Mutating a minibinder against FYVE, RhoGEF and PH domain-containing protein 5-like

The target is FYVE, RhoGEF and PH domain-containing protein 5-like isoform X1 from Notothenia coriiceps, possibly just one domain of it.

Target sequence: MSITQVTVTEEGSISGALQRSKKTKRNWKKLWFLLRDKVLYTYRVQEEKVASESLPLLGFTVKLPEKQWGEEEANVFQLYHKNTLYYSFRAEDTYTAERWVNAMEEATVL

Starting binder: NQQDQQDEANGRISRKDMGRIMFKYRFIIRKAARGPSSAEARRDLIRYIIRFIKYVMRLIRKYRRAAAQQ

Predicted starting complex, target first:
Amino acid sequence: MSITQVTVTEEGSISGALQRSKKTKRNWKKLWFLLRDKVLYTYRVQEEKVASESLPLLGFTVKLPEKQWGEEEANVFQLYHKNTLYYSFRAEDTYTAERWVNAMEEATVL
Amino acid sequence: NQQDQQDEANGRISRKDMGRIMFKYRFIIRKAARGPSSAEARRDLIRYIIRFIKYVMRLIRKYRRAAAQQ
Repeated sequence: MSITQVTVTEEGSISGALQRSKKTKRNWKKLWFLLRDKVLYTYRVQEEKVASESLPLLGFTVKLPEKQWGEEEANVFQLYHKNTLYYSFRAEDTYTAERWVNAMEEATVL
Repeated sequence: NQQDQQDEANGRISRKDMGRIMFKYRFIIRKAARGPSSAEARRDLIRYIIRFIKYVMRLIRKYRRAAAQQ
């Protein structure tokens, strides 16, 4: 286990690898993310200079999977907007998941 | 991992299970502290609390069974 999988690049920013899916339980793809200034940037790999996606998080809601509260989808969290699932994320461990959830929740409000 | 499996077999809470409890608990606490902004958000928070209690009870039963088998 590694508790240093999350890189602190600048105050108020967080970066690192997460698995992401447009579904709730399947089609996971490992990508690199940077959350800075309330915008979630997505990179195919850490070494890329230009993000492939950017998603401003203001107005989103972070949720935990309802079905998995009693089952093993630990480390999964989700971004919703107006009752629409945008992405599910899966972290390597709960420490990493908690850091990302906390950071994303802060980015959803002013 | 093998340490977690050994702890669970001995009826001791594993790092994995403890981490999951703390993750879910802190998520609820942050939502509660921010305050639900709508009736829907309030129902979601209540649902998270109920599910968390059920989850903890399931873990308690898991560890009681492990301890009884020693």

All structures and effects on binding described here are computed predictions, and none has been measured.

Round 1. In the R51H variant, the predicted interaction with the target is preserved. Arg51, on the binder's third helix, lies against the target's Glu66 and Trp69 and forms a salt bridge with Glu66. Histidine gives up the bridge but still touches both residues, which suggests that covering this spot matters more than the charge pair. The starting design remains the baseline.

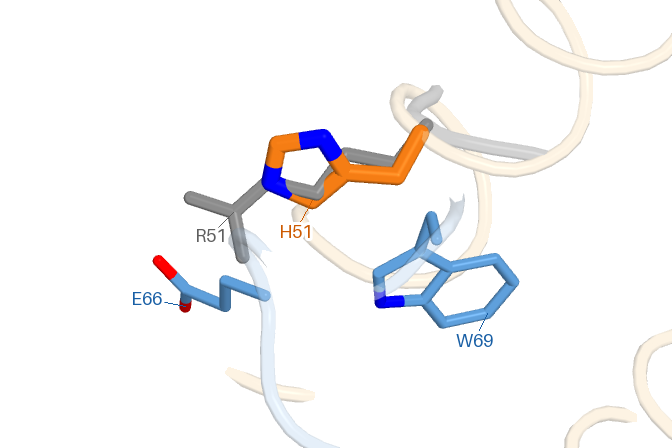
R51H beside the target's Glu66 and Trp69, with the old side chain in gray, the new one in orange and target residues in blue. In every panel, a dashed line is a polar contact in that particular model; only those that persist from model to model count as bonds in the text.

Round 2. The modelled interaction between the target and the K24N variant suffers. Lys24, on the binder's second helix, rests against the target's Trp69, whereas asparagine only grazes Leu64, Gln68 and Trp69. A short, polar amide is probably a poor substitute for lysine's long hydrocarbon stem. The binder's Arg20 gains hydrogen bonds to the target backbone at Trp69 and Gly70, but its Arg30 loses a salt bridge to Glu98. The mutation is dropped.

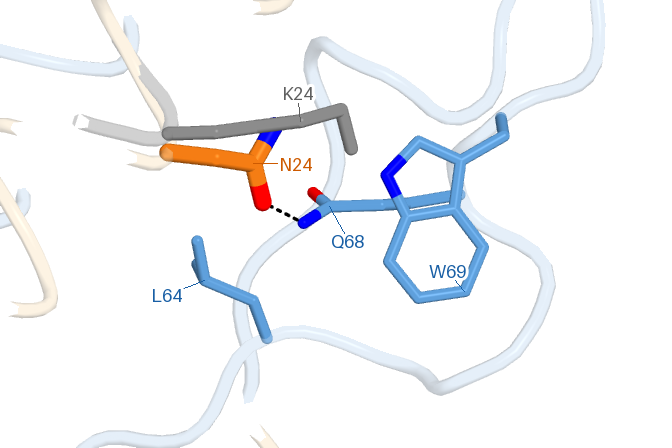
K24N with the target's Leu64, Gln68 and Trp69.

Round 3. Applied to this binder, R58N is predicted to be neutral for binding. Arg58, farther along helix 3, only brushes the target's Trp69, and asparagine makes no lasting contact with the target. There seems to be little to lose at this edge of the interface, and the baseline stays as it is.

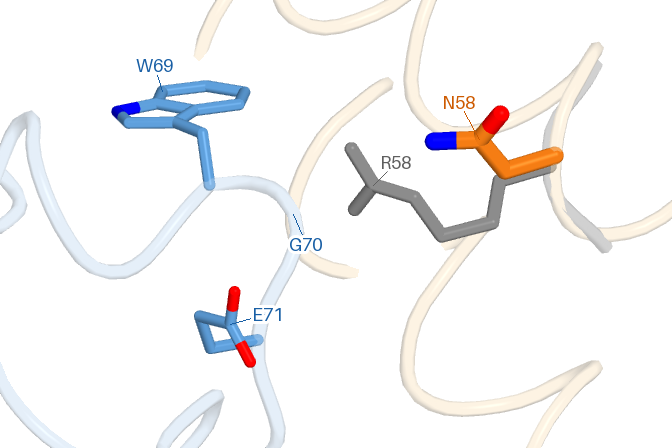
R58N near the target's Trp69, Gly70 and Glu71.

Round 4. F23Q/I28L leaves predicted binding far weaker than the baseline's. Phe23, on binder helix 2, nestles among the target's Leu64, Thr94, Ala97, Glu98 and Val101, while Ile28 has no consistent contact. The variant cannot be placed on the target with confidence, so there are no new contacts to read. Putting polar glutamine into that largely nonpolar pocket is the likelier cause, though the mutations are not tested separately. Neither is kept.

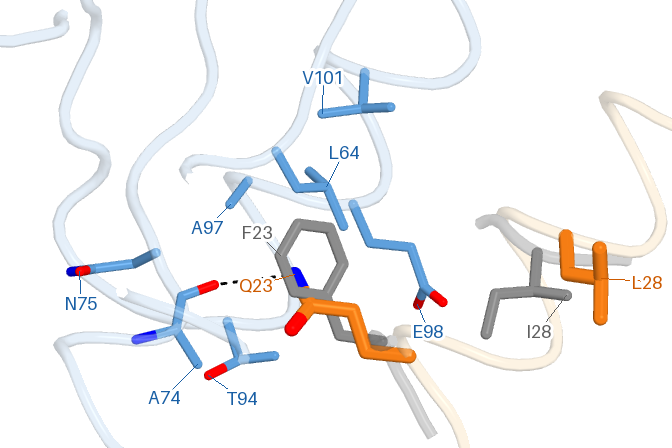
F23Q/I28L with the target's Leu64, Thr94, Ala97, Glu98, Val101 and nearby residues.

Round 5. R26H/F52Q is probably a much worse binder, going by the prediction. On helix 2, Arg26 trades its salt bridge with the target's Glu98 for a histidine hydrogen bond and stays in contact. On helix 3, Phe52 skims Trp69, whereas glutamine skims Glu66. The target's Trp69 also loses its contact with the binder's Arg51 and gains one with Arg58. Either the lost charge pair or the disturbance around the tryptophan could be responsible. The pair is discarded.

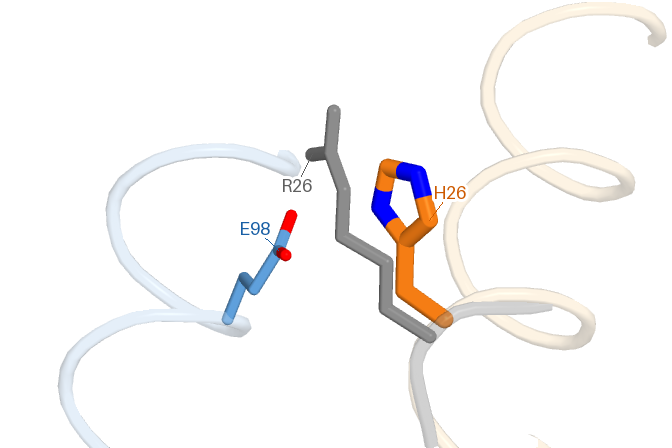
R26H, one of this round's mutations, beside the target's Glu98.

Round 6. For the F27Y/Y55F variant, the predicted affinity declines sharply. Phe27, on binder helix 2, sits against the target's Val62, Lys63, Leu64 and Val101. Tyrosine hydrogen-bonds to the Val62 backbone but no longer packs with Val62 or Val101, and the binder's Arg20 leaves Ala74. Position 55 on helix 3 just grazes Trp69 with either ring. The added hydroxyl may push ring 27 out of a snug hydrophobic fit, although Y55F cannot be cleared. The baseline is unchanged.

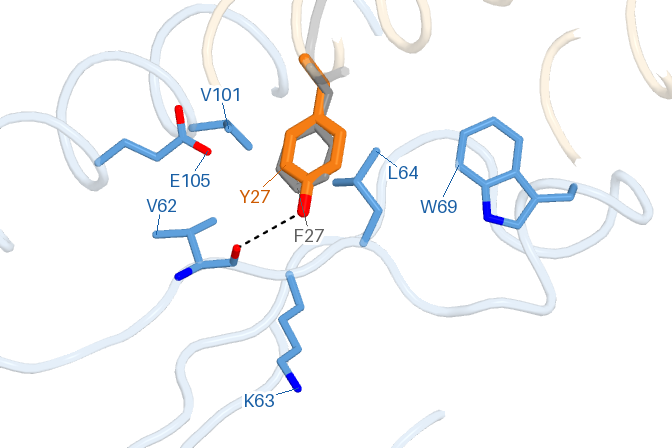
F27Y among the target's Val62, Lys63, Leu64, Trp69, Val101 and Glu105.

Round 7. In the K24F variant, the predicted interaction with the target is strengthened. Lysine reaches only the target's Trp69, while phenylalanine lies against both Trp69 and Leu64. A large side chain spanning the two plausibly buries more nonpolar surface, which fits the poor showing of short asparagine. The binder's Arg20 also gains a hydrogen bond to the Gly70 backbone, while Phe27 loses touch with Lys63. K24F joins the baseline.

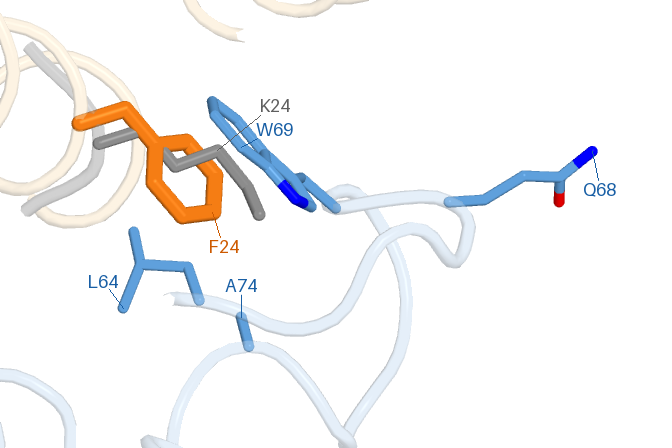
K24F with the target's Leu64, Gln68, Trp69 and Ala74.

Round 8. R51H comes up again, now alongside Phe24, and the modelled interaction benefits. In this baseline Arg51 hydrogen-bonds to the backbone of the target's Pro65 and has no salt bridge with Glu66. Histidine drops that hydrogen bond but keeps the contacts with Glu66 and Trp69. The binder's Phe52 settles against Trp69, while Arg20 lets go of Gly70 and Ala74. The compact ring may let its neighbours close around the tryptophan. Since the same mutation is neutral in round 1, its value appears to depend on context. It is carried forward.

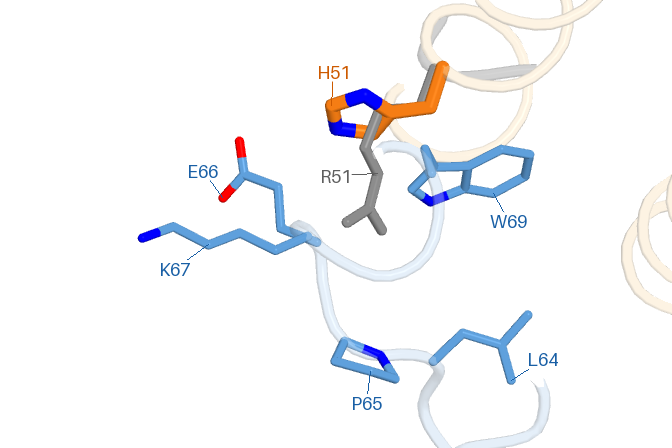
R51H with the target's Leu64, Pro65, Glu66, Lys67 and Trp69.

Round 9. R20Y/F23G is predicted to be highly detrimental to binding. The binder's Arg20 hydrogen-bonds to the backbone of the target's Gln68 and touches Glu71, and Phe23 fills the pocket between Leu64 and the helix carrying Val101. No reliable binding mode emerges for the variant. Glycine would leave that pocket empty and also tends to destabilize helices, but the loss of Arg20 may contribute too. Both mutations are dropped.

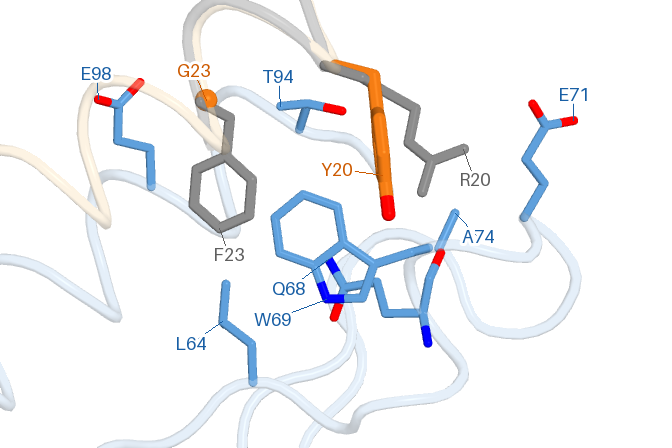
R20Y/F23G laid onto the earlier design's pose, with target residues including Leu64, Gln68, Glu71 and Glu98.

Round 10. With R30D, computed binding falls far below the baseline. Arg30, on binder helix 2, touches the target's Asn102 and forms a salt bridge with Glu105. Aspartate only just reaches Asn102 and brings a negative charge toward a helix bearing Glu98, Glu105 and Glu106, so repulsion likely adds to the cost of the lost bridge. New interactions from the binder's Arg20 to Glu71 and Arg47 to Glu66 do not compensate. Arg30 stays.

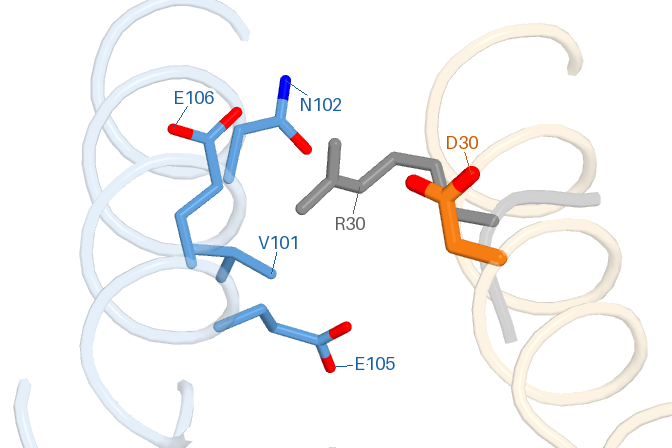
R30D facing the target's Val101, Asn102, Glu105 and Glu106.

Round 11. F23L/E40A also comes out as a probably much worse binder in the model. Leucine at binder position 23 keeps contact with the target's Ala97 and Glu98 but misses Leu64, Thr94 and Val101. Glu40, on helix 3, only brushes Lys63 and Asn83, and alanine loses even that. Small contact gains by the binder's Arg20 and Phe27 do not rescue the pair. The pocket seems to need size as well as hydrophobicity, though E40A may share the blame. Neither mutation is kept.

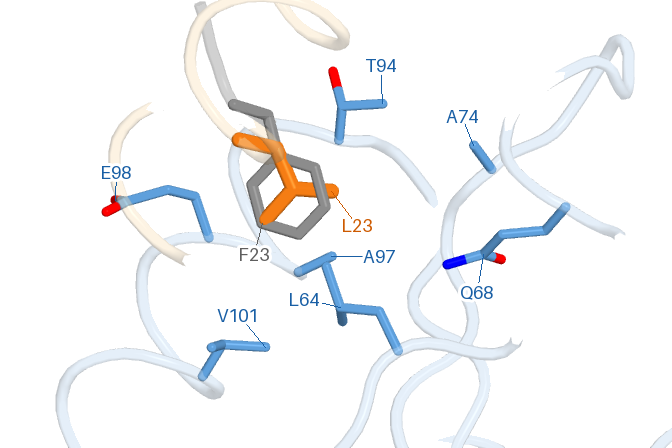
F23L with target residues including Leu64, Thr94, Ala97, Glu98 and Val101.

Round 12. For the H51L variant, the predicted affinity holds steady. Leucine covers the target's Glu66 and Trp69 just as histidine does. Elsewhere, the binder's Glu40 gains a salt bridge with Lys63, Arg47 touches Glu66 and Arg20 hydrogen-bonds to the Glu71 backbone, without net benefit. Taken with the arginine results, this suggests position 51 mainly supplies packing surface and needs neither a charge nor a ring. His51 remains in the baseline.

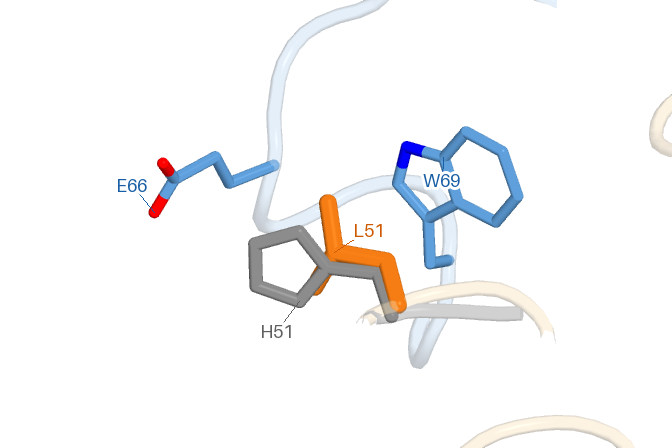
H51L beside the target's Glu66 and Trp69.

Round 13. In the R26L variant, the modelled interaction with the target is preserved. The binder's Arg26 loses its salt bridge to the target's Glu98, leucine leans against that residue instead, and Phe27 loses contact with Glu105. The bridge therefore looks dispensable. That casts suspicion on F52Q in round 5, although histidine and leucine differ and the baseline has changed since. R26L is not adopted.

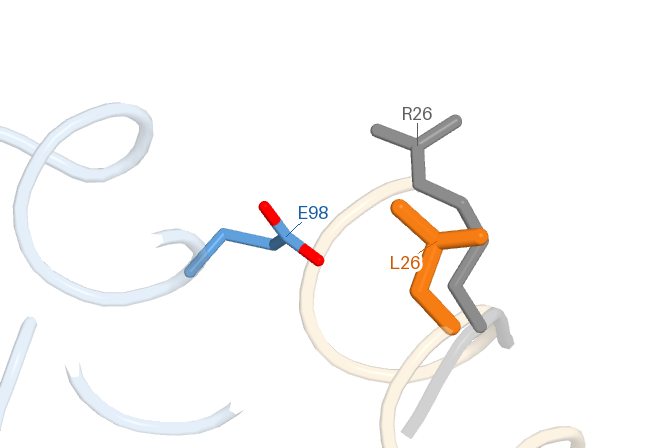
R26L next to the target's Glu98.

Round 14. The predicted interaction between the target and the R34W variant is essentially unaffected. Arg34, toward the end of binder helix 2, touches the target's Glu105 and forms a salt bridge with it. Tryptophan lies against Val109 instead, and the binder's Glu40 pairs with Lys63. This looks like an even trade of a charge pair for a hydrophobic contact. The baseline keeps Arg34.

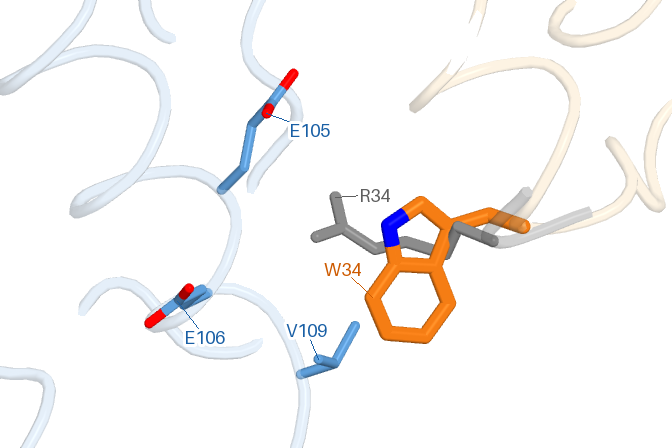
R34W with the target's Glu105, Glu106 and Val109.

Round 15. Applied to the baseline, E40R/D44L is predicted to be beneficial for binding. Both positions are on binder helix 3. Where Glu40 hardly reaches the target, arginine lies against Asn83 and hydrogen-bonds to it. Asp44 gives up a salt bridge with Lys63, and leucine packs with Lys63 and Glu66. The binder's Arg20 and Arg47 gain contacts, while Phe24 and Phe27 lose Gln68 and Glu105 respectively. Longer reach, added packing and less negative charge near Glu66 could all help, so neither mutation can take sole credit. Both are carried forward.

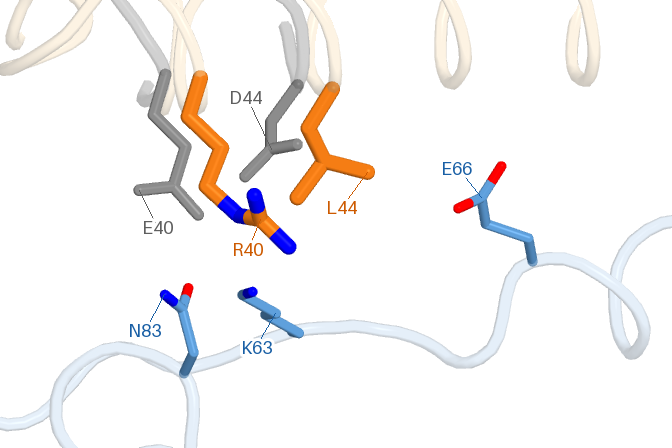
E40R/D44L with the target's Lys63, Glu66 and Asn83.

Round 16. With F24R, computed binding is comparable to the baseline. The binder's Phe24 contacts the target's Leu64, Trp69 and Ala74. Arginine keeps Leu64, reaches Gln68 and hydrogen-bonds to the Pro65 backbone. Meanwhile, the binder's His51 gains contact with Lys67 but loses a hydrogen bond to Glu66, and Arg20 loses one to the Glu71 backbone. An aromatic ring is apparently optional if a long side chain can reach Leu64 and find other partners. Phe24 is retained.

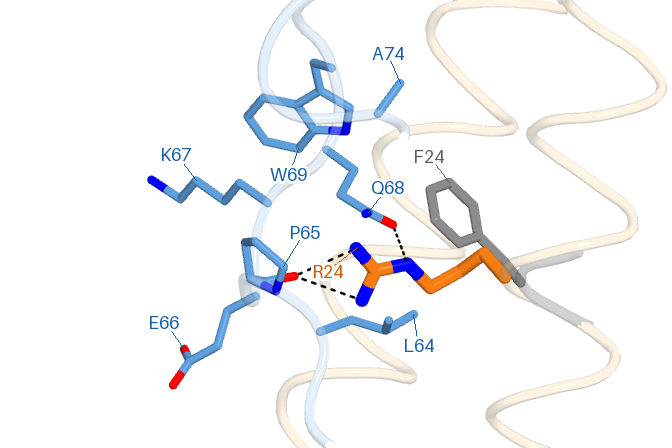
F24R with the target's Leu64 through Trp69 and Ala74.

Round 17. F24H is expected to be a far worse binder. The model finds no trustworthy placement for it, so contacts cannot explain the size of the drop. Histidine is smaller and more polar than phenylalanine and lacks the reach of arginine or lysine. Like asparagine, it may bring polar atoms to the target's Leu64 and Trp69 without covering them well. The mutation is dropped.

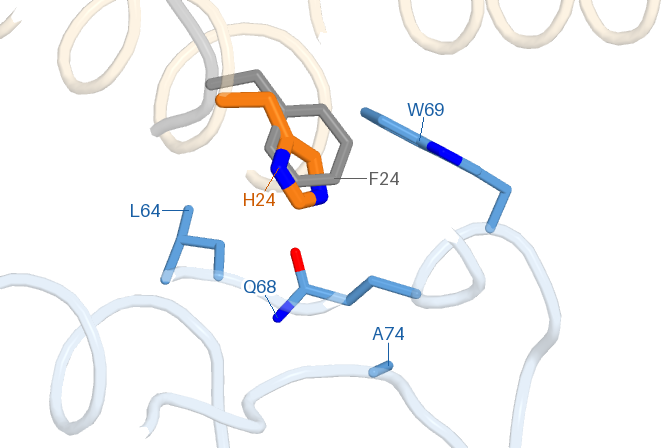
F24H with the target's Leu64, Gln68, Trp69 and Ala74.

The best design overall is the round 15 baseline, carrying K24F/E40R/D44L/R51H. It is predicted to bind far better than the starting design, and its interface is modelled with confidence.

Final binder: NQQDQQDEANGRISRKDMGRIMFFYRFIIRKAARGPSSARARRLLIRYIIHFIKYVMRLIRKYRRAAAQQ

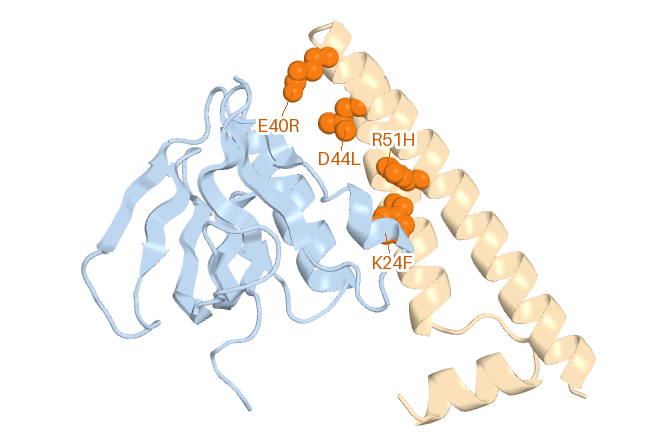
The whole final complex, with the target in pale blue, the binder in pale orange and side chains that differ from the start as orange spheres.

The predictions favor a hydrophobic core on binder helix 2, with Phe23 and Phe27 against the target's Leu64 and Val101. Every variant that alters either fares much worse, though always with another mutation present. Binder position 24 does best with a large or long side chain that reaches Leu64, either phenylalanine or arginine. The target's Trp69 is surrounded in the final model by the binder's Phe24, Ile28, Tyr48, His51 and Phe52, and leucine serves about as well as histidine at 51.

Around that core, the predictions favor positive charge facing the target's glutamates. The clearest case is the binder's Arg30, near Glu105 and Glu106. Lys16, Lys31 and Arg47 also form salt bridges but are never mutated. Arg40 and Leu44 are favored as a pair, facing the target's Asn83, Lys63 and Glu66, while binder positions 26, 34 and 58 each tolerate a very different side chain. The changes to avoid are a negative charge at 30, asparagine or histidine at 24 and, less certainly, a smaller residue at 23, tyrosine at 27 or glutamine at 52.